Researcher: A lone tryptophan stands out at this site, set among helix residues of the target. That target is the PilT protein domain protein, from bacteria, and the binder is a nanobody. Each chain is numbered straight along the sequence shown here.

Target sequence: MKLLLDTHIVLWWLGMPERLRPEVHRTIADSDNLVFFSAVNSWEIAIKVSLGKLPVLDLEEMHRDLEKDYIRPLPVLPEHTQALVDLPWLHKDPFDRLLLAQAQHEELTLVTRDEAILAYPVSLLQG

Starting nanobody: EVQLVESGGGVVQPGGSLRLSCVASRITFGILKMAWYRQTPGNQRDWLATITDFGFDSYADSVKGRFTVSRDNAKNTVYLQMNSLRPEDTALYYCRDIWFDYWGQGTLVTVSS

In silico complex, binder last:
Amino acid sequence: MKLLLDTHIVLWWLGMPERLRPEVHRTIADSDNLVFFSAVNSWEIAIKVSLGKLPVLDLEEMHRDLEKDYIRPLPVLPEHTQALVDLPWLHKDPFDRLLLAQAQHEELTLVTRDEAILAYPVSLLQG
Amino acid sequence: EVQLVESGGGVVQPGGSLRLSCVASRITFGILKMAWYRQTPGNQRDWLATITDFGFDSYADSVKGRFTVSRDNAKNTVYLQMNSLRPEDTALYYCRDIWFDYWGQGTLVTVSS
């Protein structure tokens, strides 16, 4: 499978793995699967840390820990942002919308626990 | 750890309105992405509405136009305004923090004449 992690899934993987469903944890850990985290994940975490909504954390260390677990960085490219133009307005969260656009464009399965996005035409794995 | 407590449930006639509250306590950091669910006996919990920490809301088709989610971050509280209630809205209503998967114990809404 080709996976893209939602931001809360990244945080659970790194610091609260017991919150992941065991089959989802095994799927992310499986070396036959291609797993990505997005620059959008990093952006959302950075904003929330700066606003005092998440504890302070070292983003460089976070990125290194993800890459040690074979979770690859996915940059935000112009074609990802163009894909937003046609994405339905089923909800309004700009972080989620860009992740959905990336997943659709790159043909990735988005791993998430957020049921608000299940109506989007994107492959989903409930985390 | 965070504790969520729902309130505002009760008995109401069809066509009536109720406002549910979900108060978060034991918070080190603010509540983030919050959602409302409901459950009838023997069934799975149904998602109703979500609101982000920036106030972006979304709704299930079954409640769109009748229910409104809102939040007061200063009070760490999320609300569900329910209008034009129907007998099929009878359920136990839960709030949830999506990012940390905390659930409340639920508040009962009964719509009957």

What holds the two together at the start?

Modeller: First, a caution: the structures and every effect on binding come from a structure prediction model's view of the interface, and nothing here is measured. In that view, the target's Trp12 is hydrogen-bonded by the backbone of the nanobody's Trp99, in CDR3. The side chain of Trp99 packs on the target's Thr7, His8, Leu11, Glu44, Lys48 and Leu54. Charge pairs surround this core. Lys33 in CDR1 faces the target's Asp93, Asp96 and Asp114, while Asp53 in CDR2 faces its Lys48 and Lys53.

Researcher: Trial 1 combines D53S in CDR2 with I98M in CDR3. Do these mutations compromise binding relative to the working design?

Modeller: Yes, they are predicted to compromise it badly, so the working design stays as it is. Asp53 forms salt bridges with the target's Lys48 and Lys53, and Ile98 packs on its Asp114. Neither replacement settles into a modelled position that can be trusted. Serine has no charge to offer the two lysines, which probably hurts, but the pair can't be separated.

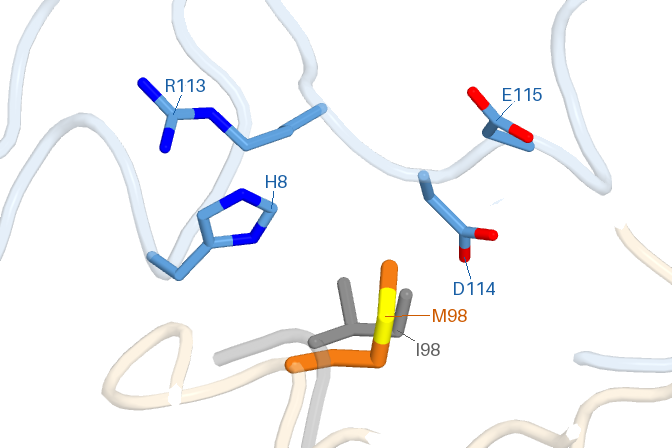
Close-up of I98M, with the old side chain in gray, the new one in orange, and the target's His8, Arg113, Asp114 and Glu115 in blue. The close-ups each come from a single predicted structure, whose polar contacts are dashed; only those that persist from model to model count as bonds in the text.

Researcher: Trial 2 is W99P, at the CDR3 tryptophan. Does it raise, lower or preserve binding?

Modeller: It is predicted to lower it severely, and the mutation is dropped. Trp99 covers a broad patch from Thr7 to Leu54 on the target, and its backbone bonds to Trp12. Pro99 has no dependable modelled placement. Proline is much smaller and not aromatic, so it likely can't fill the same space.

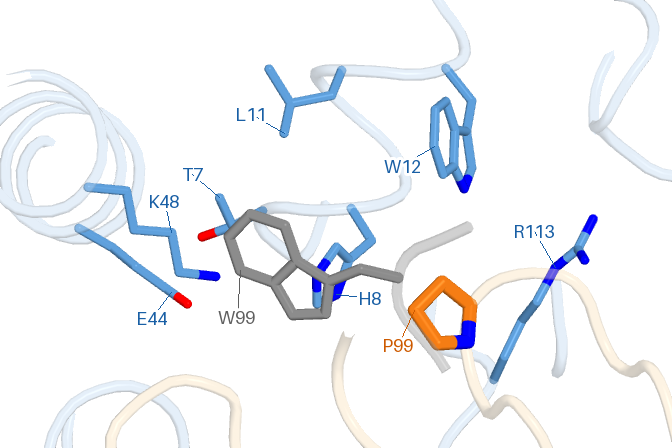
Close-up of W99P, with the target's Thr7, His8, Leu11, Trp12, Glu44, Lys48 and Arg113.

Researcher: Trial 3 pairs T50I with D53E, both in CDR2. Is binding left intact?

Modeller: No, the model expects weaker binding, and the working design is kept. Thr50 only grazes the target's Asp114 and Ala116, and Ile50 adds just a light touch on His91. Glu53 keeps the salt bridge with Lys48 but loses the one with Lys53, and it sits near the target's Glu44. Repulsion between those two acids may contribute. Ile98 also stops packing on Asp114.

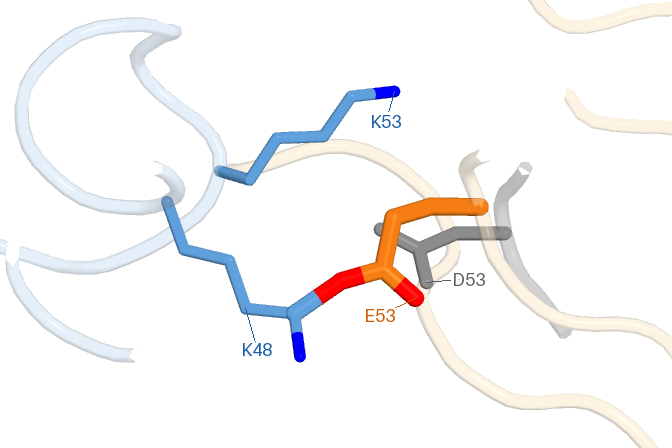
Close-up of D53E, with the target's Lys48 and Lys53.

Researcher: Trial 4 joins S58Y, at the end of CDR2, with I98L in CDR3. Is this variant worth pursuing for binding?

Modeller: No, it is predicted to bind worse, so neither mutation is carried forward. Ser58 packs on the target's His91. Tyr58 adds Lys92 and Ala116, and its side chain hydrogen-bonds to the backbone of Lys92 and Asp93. Leu98, however, only skims the target where Ile98 packs on Asp114, and Lys33 loses its salt bridge with Asp93. That lost charge pair may outweigh the gains.

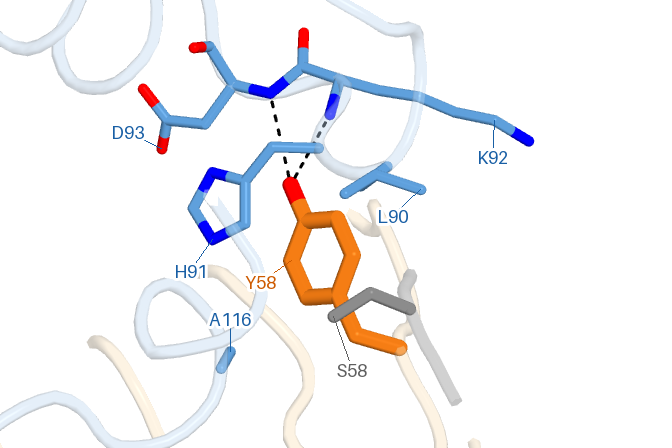
Close-up of S58Y, with the target's Leu90, His91, Lys92, Asp93 and Ala116.

Researcher: Trial 5 puts two arginines side by side in CDR1: L32R and K33R. Do they compromise binding?

Modeller: Yes, the prediction is a plain loss, and the working design doesn't change. Arg33 keeps all three salt bridges of Lys33 and also packs on Asp114. Leu32 packs on the target's Lys48 and Lys53, but Arg32 finds no stable contact, plausibly because a positive charge is unwelcome beside two lysines. Trp99 also gives up Thr7, Leu11 and Glu44, despite new hydrogen bonds from Thr50 to Asp114 and Thr52 to Asp93.

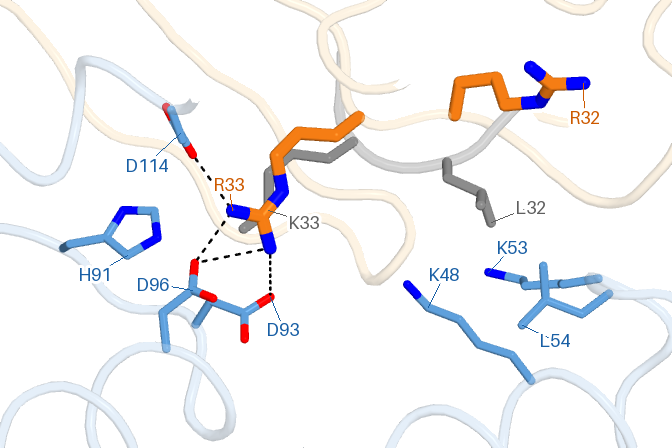
Close-up of L32R and K33R, with the target's Lys48, Lys53, Leu54, His91, Asp93, Asp96 and Asp114.

Researcher: Trial 6 changes CDR2 twice, with T52R and F54Y. Does binding go up, down or neither?

Modeller: Down, and by a large margin, according to the prediction; both mutations are set aside. Thr52 packs on the target's Asp93, and Phe54 on its Leu51 and Phe95. The new side chains are placed too uncertainly to interpret. An arginine near Asp93 looks reasonable on charge alone, so the contacts don't explain the drop.

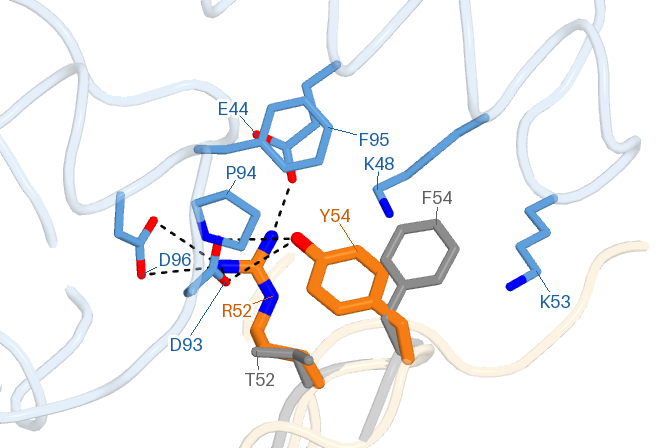
Close-up of T52R and F54Y, with the target's Glu44, Lys48, Lys53, Asp93, Pro94, Phe95 and Asp96.

Researcher: Trial 7 is a single mutation in CDR1, G30S. Does it leave binding intact?

Modeller: Yes, and it is predicted to improve it, so G30S joins the working design. Gly30 has no lasting contact with the target, whereas Ser30 packs on Lys53. A small side chain here probably adds contact that glycine can't provide. As the only change, it earns the credit.

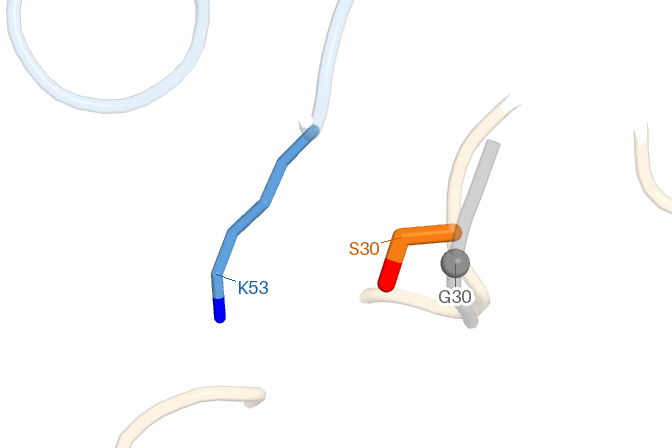
Close-up of G30S, with the target's Lys53.

Researcher: Trial 8 takes that design and adds D101Y and Y102S, neighbours in CDR3. Is it worth pursuing?

Modeller: No, the modelled binding is worse, and the design with Ser30 stands. Asp101 forms a salt bridge with the target's Arg113. Tyr101 packs on Trp12, Arg19 and Arg113 instead, but it carries no negative charge, which likely costs something among those arginines. Tyr102 has only a faint touch on Arg19, and Ser102 has none. Phe100 also loses its packing on Met16.

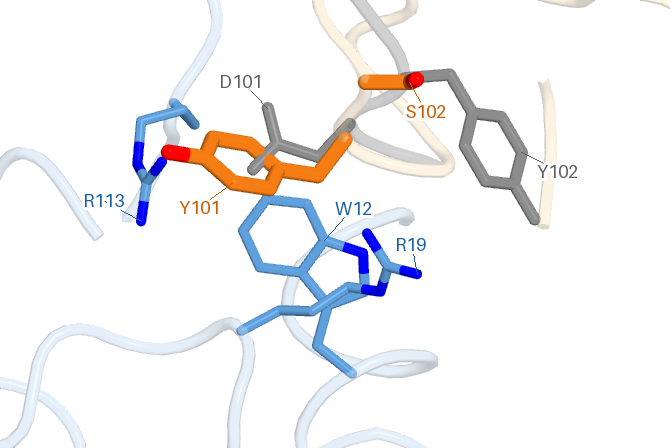
Close-up of D101Y and Y102S, with the target's Trp12, Arg19 and Arg113.

Researcher: Trial 9 combines S30D in CDR1 with R96G in CDR3. Do they compromise binding?

Modeller: Yes, very strongly by the prediction, and the working design holds. Ser30 packs on the target's Lys53. Arg96 lies close to the like-charged Arg113 but also forms a salt bridge with Glu115. The model gives no trustworthy placement for either replacement. Glycine has no side chain to reach Glu115, a possible part of the cost, though S30D may share the blame.

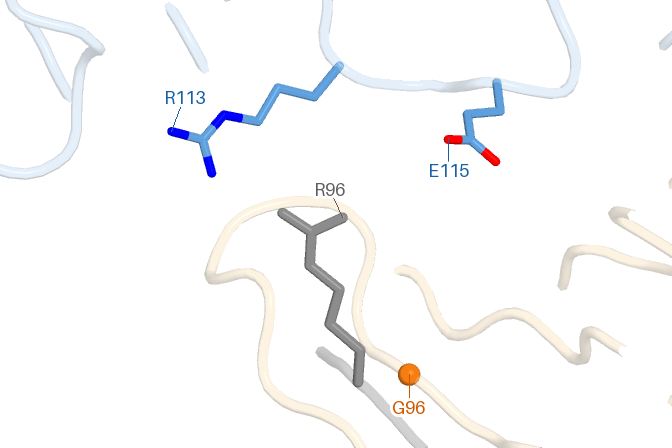
Close-up of R96G, with the target's Arg113 and Glu115.

Researcher: Trial 10 returns to the CDR3 tryptophan with W99N alone. Does it raise, lower or preserve binding?

Modeller: It is expected to lower it sharply, so Trp99 stays. Asn99 keeps the backbone bond to the target's Trp12, and it packs on and hydrogen-bonds to His8. It loses Thr7, Leu11, Glu44, Lys48 and Leu54. A small polar side chain probably can't cover that broad patch. Elsewhere, Lys33 loses its salt bridge with Asp93, and Ser30 and Asp53 no longer pack on Lys53.

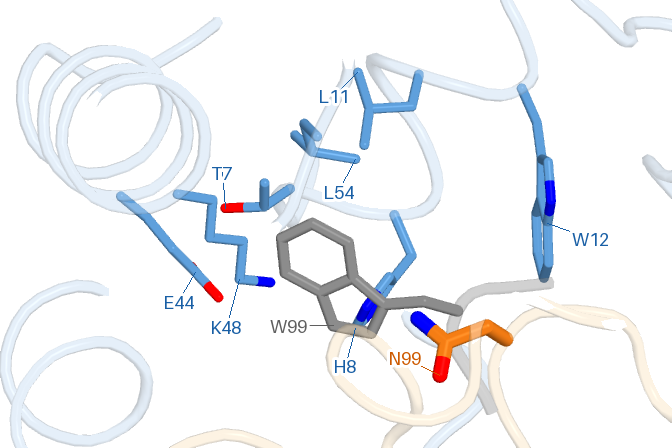
Close-up of W99N, with the target's Thr7, His8, Leu11, Trp12, Glu44, Lys48 and Leu54.

Researcher: Trial 11 sets F54Y in CDR2 beside D101E in CDR3. Is binding left intact?

Modeller: No, the predicted damage is large, and neither mutation is kept. Phe54 packs on the target's Leu51 and Phe95, and Asp101 pairs with its Arg113. Both new side chains lack a reliable pose. Glutamate keeps the negative charge, so charge loss can't be the reason, and the contacts leave the cause open.

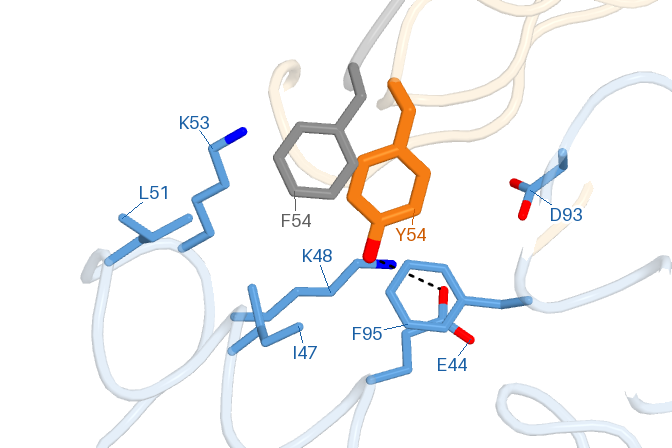
Close-up of F54Y, with the target's Glu44, Ile47, Lys48, Leu51, Lys53, Asp93 and Phe95.

Researcher: Trial 12 is S58T in CDR2, on its own. Is it worth pursuing?

Modeller: Not for binding, which is predicted to be about the same; the working design keeps Ser58. Thr58 still packs on the target's His91 and also reaches Ala116. The two side chains are close in size and both polar, which fits so small an effect.

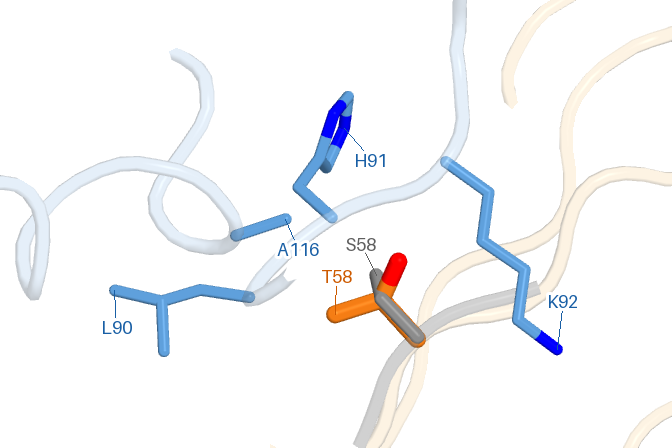
Close-up of S58T, with the target's Leu90, His91, Lys92 and Ala116.

Researcher: Trial 13 pairs D53E in CDR2 with F100E in CDR3. Do these compromise binding?

Modeller: Yes, the model predicts a severe loss, so both are left out. Asp53 bridges Lys48 and Lys53 on the target. Phe100 packs on Met16 and Leu54, while its backbone bonds to Arg19. The replacements can't be placed with confidence. A charged glutamate is probably a poor match for greasy Met16 and Leu54, but D53E is present too.

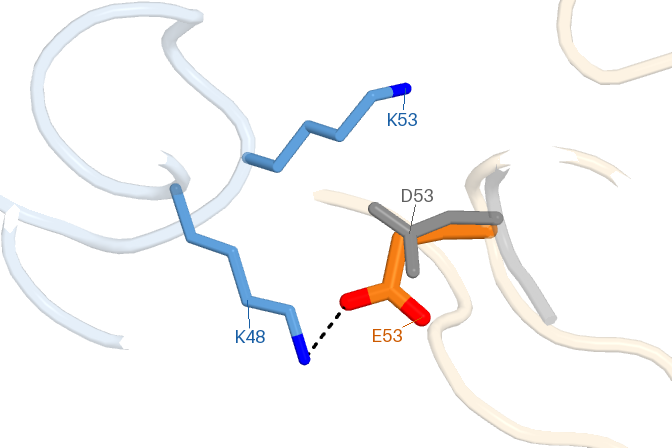
Close-up of D53E, with the target's Lys48 and Lys53.

Researcher: Trial 14 tests R96S in CDR3 alone. Does binding rise, fall or hold?

Modeller: It falls steeply in the prediction, and Arg96 remains. Serine removes the like charge beside the target's Arg113, but it also gives up the salt bridge with Glu115. Its own position is unclear. Serine may simply be too short to replace what arginine reaches.

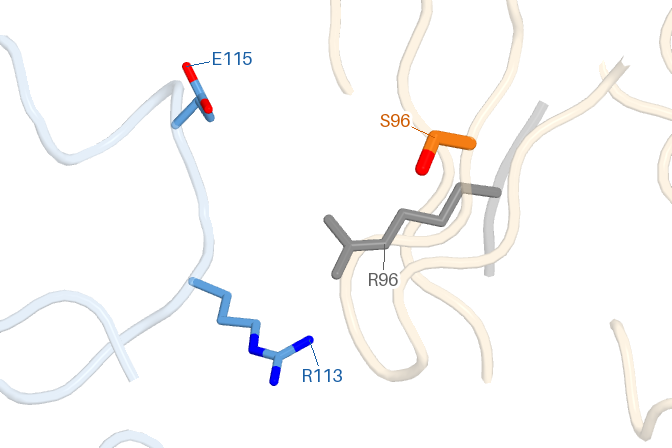
Close-up of R96S, with the target's Arg113 and Glu115.

Researcher: Trial 15 brings K33R in CDR1 and D101Q in CDR3. Do they leave binding intact?

Modeller: No, binding is predicted to be far weaker, and the working design is unchanged. Lys33 bridges the target's Asp93, Asp96 and Asp114, and Asp101 bridges Arg113. Neither new side chain has a dependable pose. Glutamine is uncharged, so losing the attraction to Arg113 is a likely factor, but the two effects stay entangled.

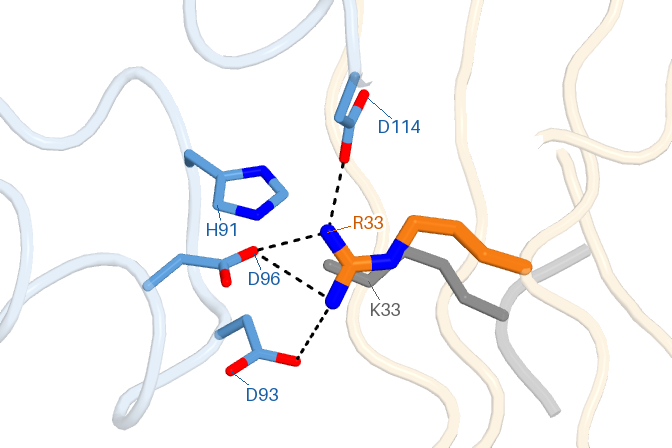
Close-up of K33R, with the target's His91, Asp93, Asp96 and Asp114.

Researcher: Trial 16 makes F56W in CDR2 and R96Y in CDR3 together. Is this variant worth pursuing?

Modeller: Yes, it is predicted to bind better, and both mutations enter the working design. Trp56 packs on the same target residues as Phe56: Lys92, Asp93 and Pro94. Tyr96 gives up the Glu115 salt bridge but hydrogen-bonds to Arg113, possibly a better match than a like charge. Asp101 gains a salt bridge with Arg19, while Phe54 loses Phe95 and Phe100 loses Met16 and Leu54. The pair shares the credit.

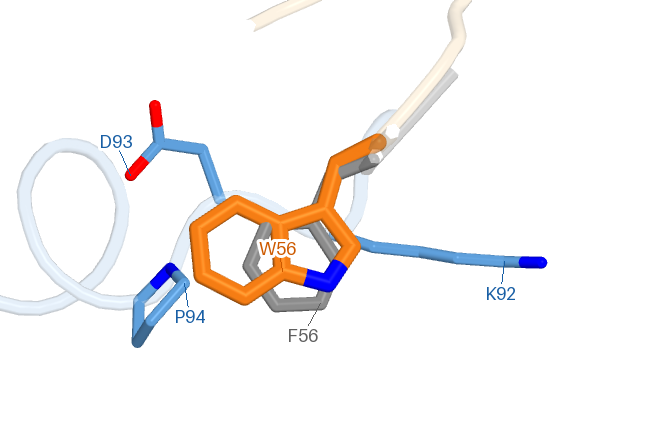
Close-up of F56W, with the target's Lys92, Asp93 and Pro94.

Researcher: Trial 17 builds on that with K33R in CDR1 and T52Q in CDR2. Do they compromise binding?

Modeller: Yes, the prediction is somewhat worse binding, and neither is adopted. Yet Arg33 keeps every salt bridge of Lys33 and adds one with the target's Glu44. Gln52 still packs on Asp93 and now hydrogen-bonds to it, and Trp56 gains Phe95. The contacts don't explain this result.

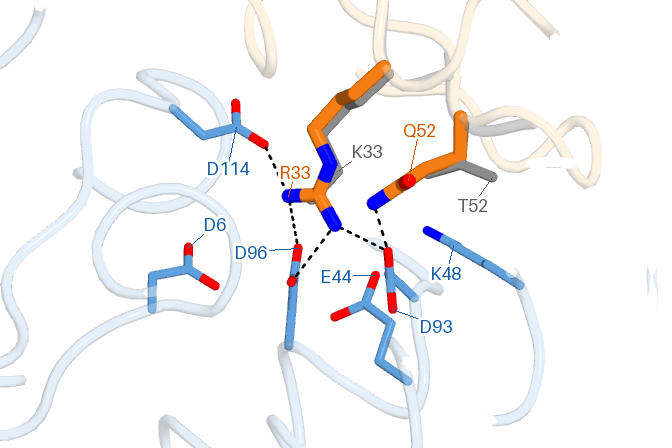
Close-up of K33R and T52Q, with the target's Asp6, Glu44, Lys48, Asp93, Asp96 and Asp114.

Researcher: Trial 18 has L32A in CDR1 and F54Y in CDR2. Does binding go up, down or stay put?

Modeller: Down, by the model's estimate, so both are rejected. Leu32 packs on the target's Lys48, Lys53 and Leu54, but Ala32 just brushes Lys48, probably because it is too small. Tyr54 trades Leu51 for Phe95. Phe100 regains Leu54, while Asp53 stops packing on Lys53.

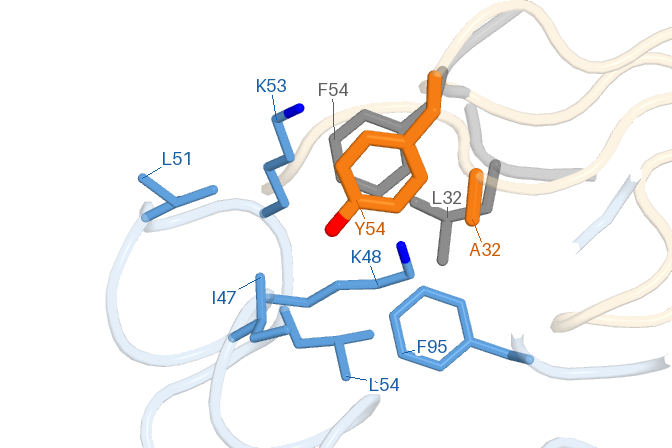
Close-up of L32A and F54Y, with the target's Ile47, Lys48, Leu51, Lys53, Leu54 and Phe95.

Researcher: Trial 19 joins F29H in CDR1 with I98L in CDR3. Is binding left intact?

Modeller: Yes, and it is predicted to improve, so both are carried forward. Phe29 packs on the target's Lys53, Leu54 and Pro55; His29 only brushes Lys53 and Pro55. Leu98 packs on Arg113 and Asp114, where Ile98 has His8 and Asp114. The backbone of Ser30 now bonds to that of Lys53, and Phe100 packs on Leu54, which may offset what Phe29 gives up. Neither mutation can claim the gain alone.

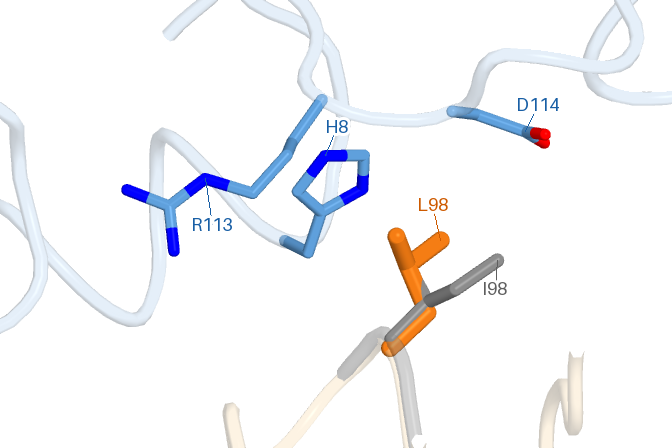
Close-up of I98L, with the target's His8, Arg113 and Asp114.

Researcher: Which design is the overall best, then?

Modeller: This last one. It carries F29H, G30S, F56W, R96Y and I98L, and its predicted binding is far better than the start's.

Final nanobody: EVQLVESGGGVVQPGGSLRLSCVASRITHSILKMAWYRQTPGNQRDWLATITDFGWDSYADSVKGRFTVSRDNAKNTVYLQMNSLRPEDTALYYCYDLWFDYWGQGTLVTVSS

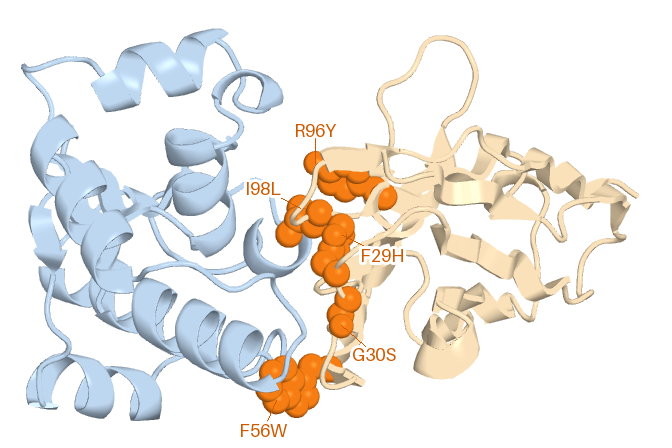
The whole final complex, target pale blue and binder pale orange, with the side chains that differ from the start shown as orange spheres.

Researcher: What does this target want from a binder?

Modeller: The predictions favor a large aromatic at 99, over the patch around Trp12; proline and asparagine each fail there alone. At 96 they favor tyrosine, next to Arg113. Arginine is workable, but serine alone is far worse, and glycine fails in a pair.

Charge should mirror the target. Lys33 suits Asp93, Asp96 and Asp114; arginine keeps those bridges when its pose is readable, yet every pair containing it does worse. Asp53 suits Lys48 and Lys53, and Asp101 suits Arg19 and Arg113. Their replacements all lose, though only ever in pairs.

Around these, a small serine at 30 helps by itself, and 58 accepts serine or threonine. Leucine at 32 and phenylalanine at 54 and 100 look worth keeping, again on paired evidence. Tryptophan at 56 and leucine at 98 belong to winning pairs, but leucine at 98 also appears in a losing one.

So avoid shrinking Trp99, placing positive charge beside Lys48 and Lys53, or removing the acids that face the target's lysines and arginines. And don't judge by contact gains alone: some variants gain contacts and are still predicted to bind worse.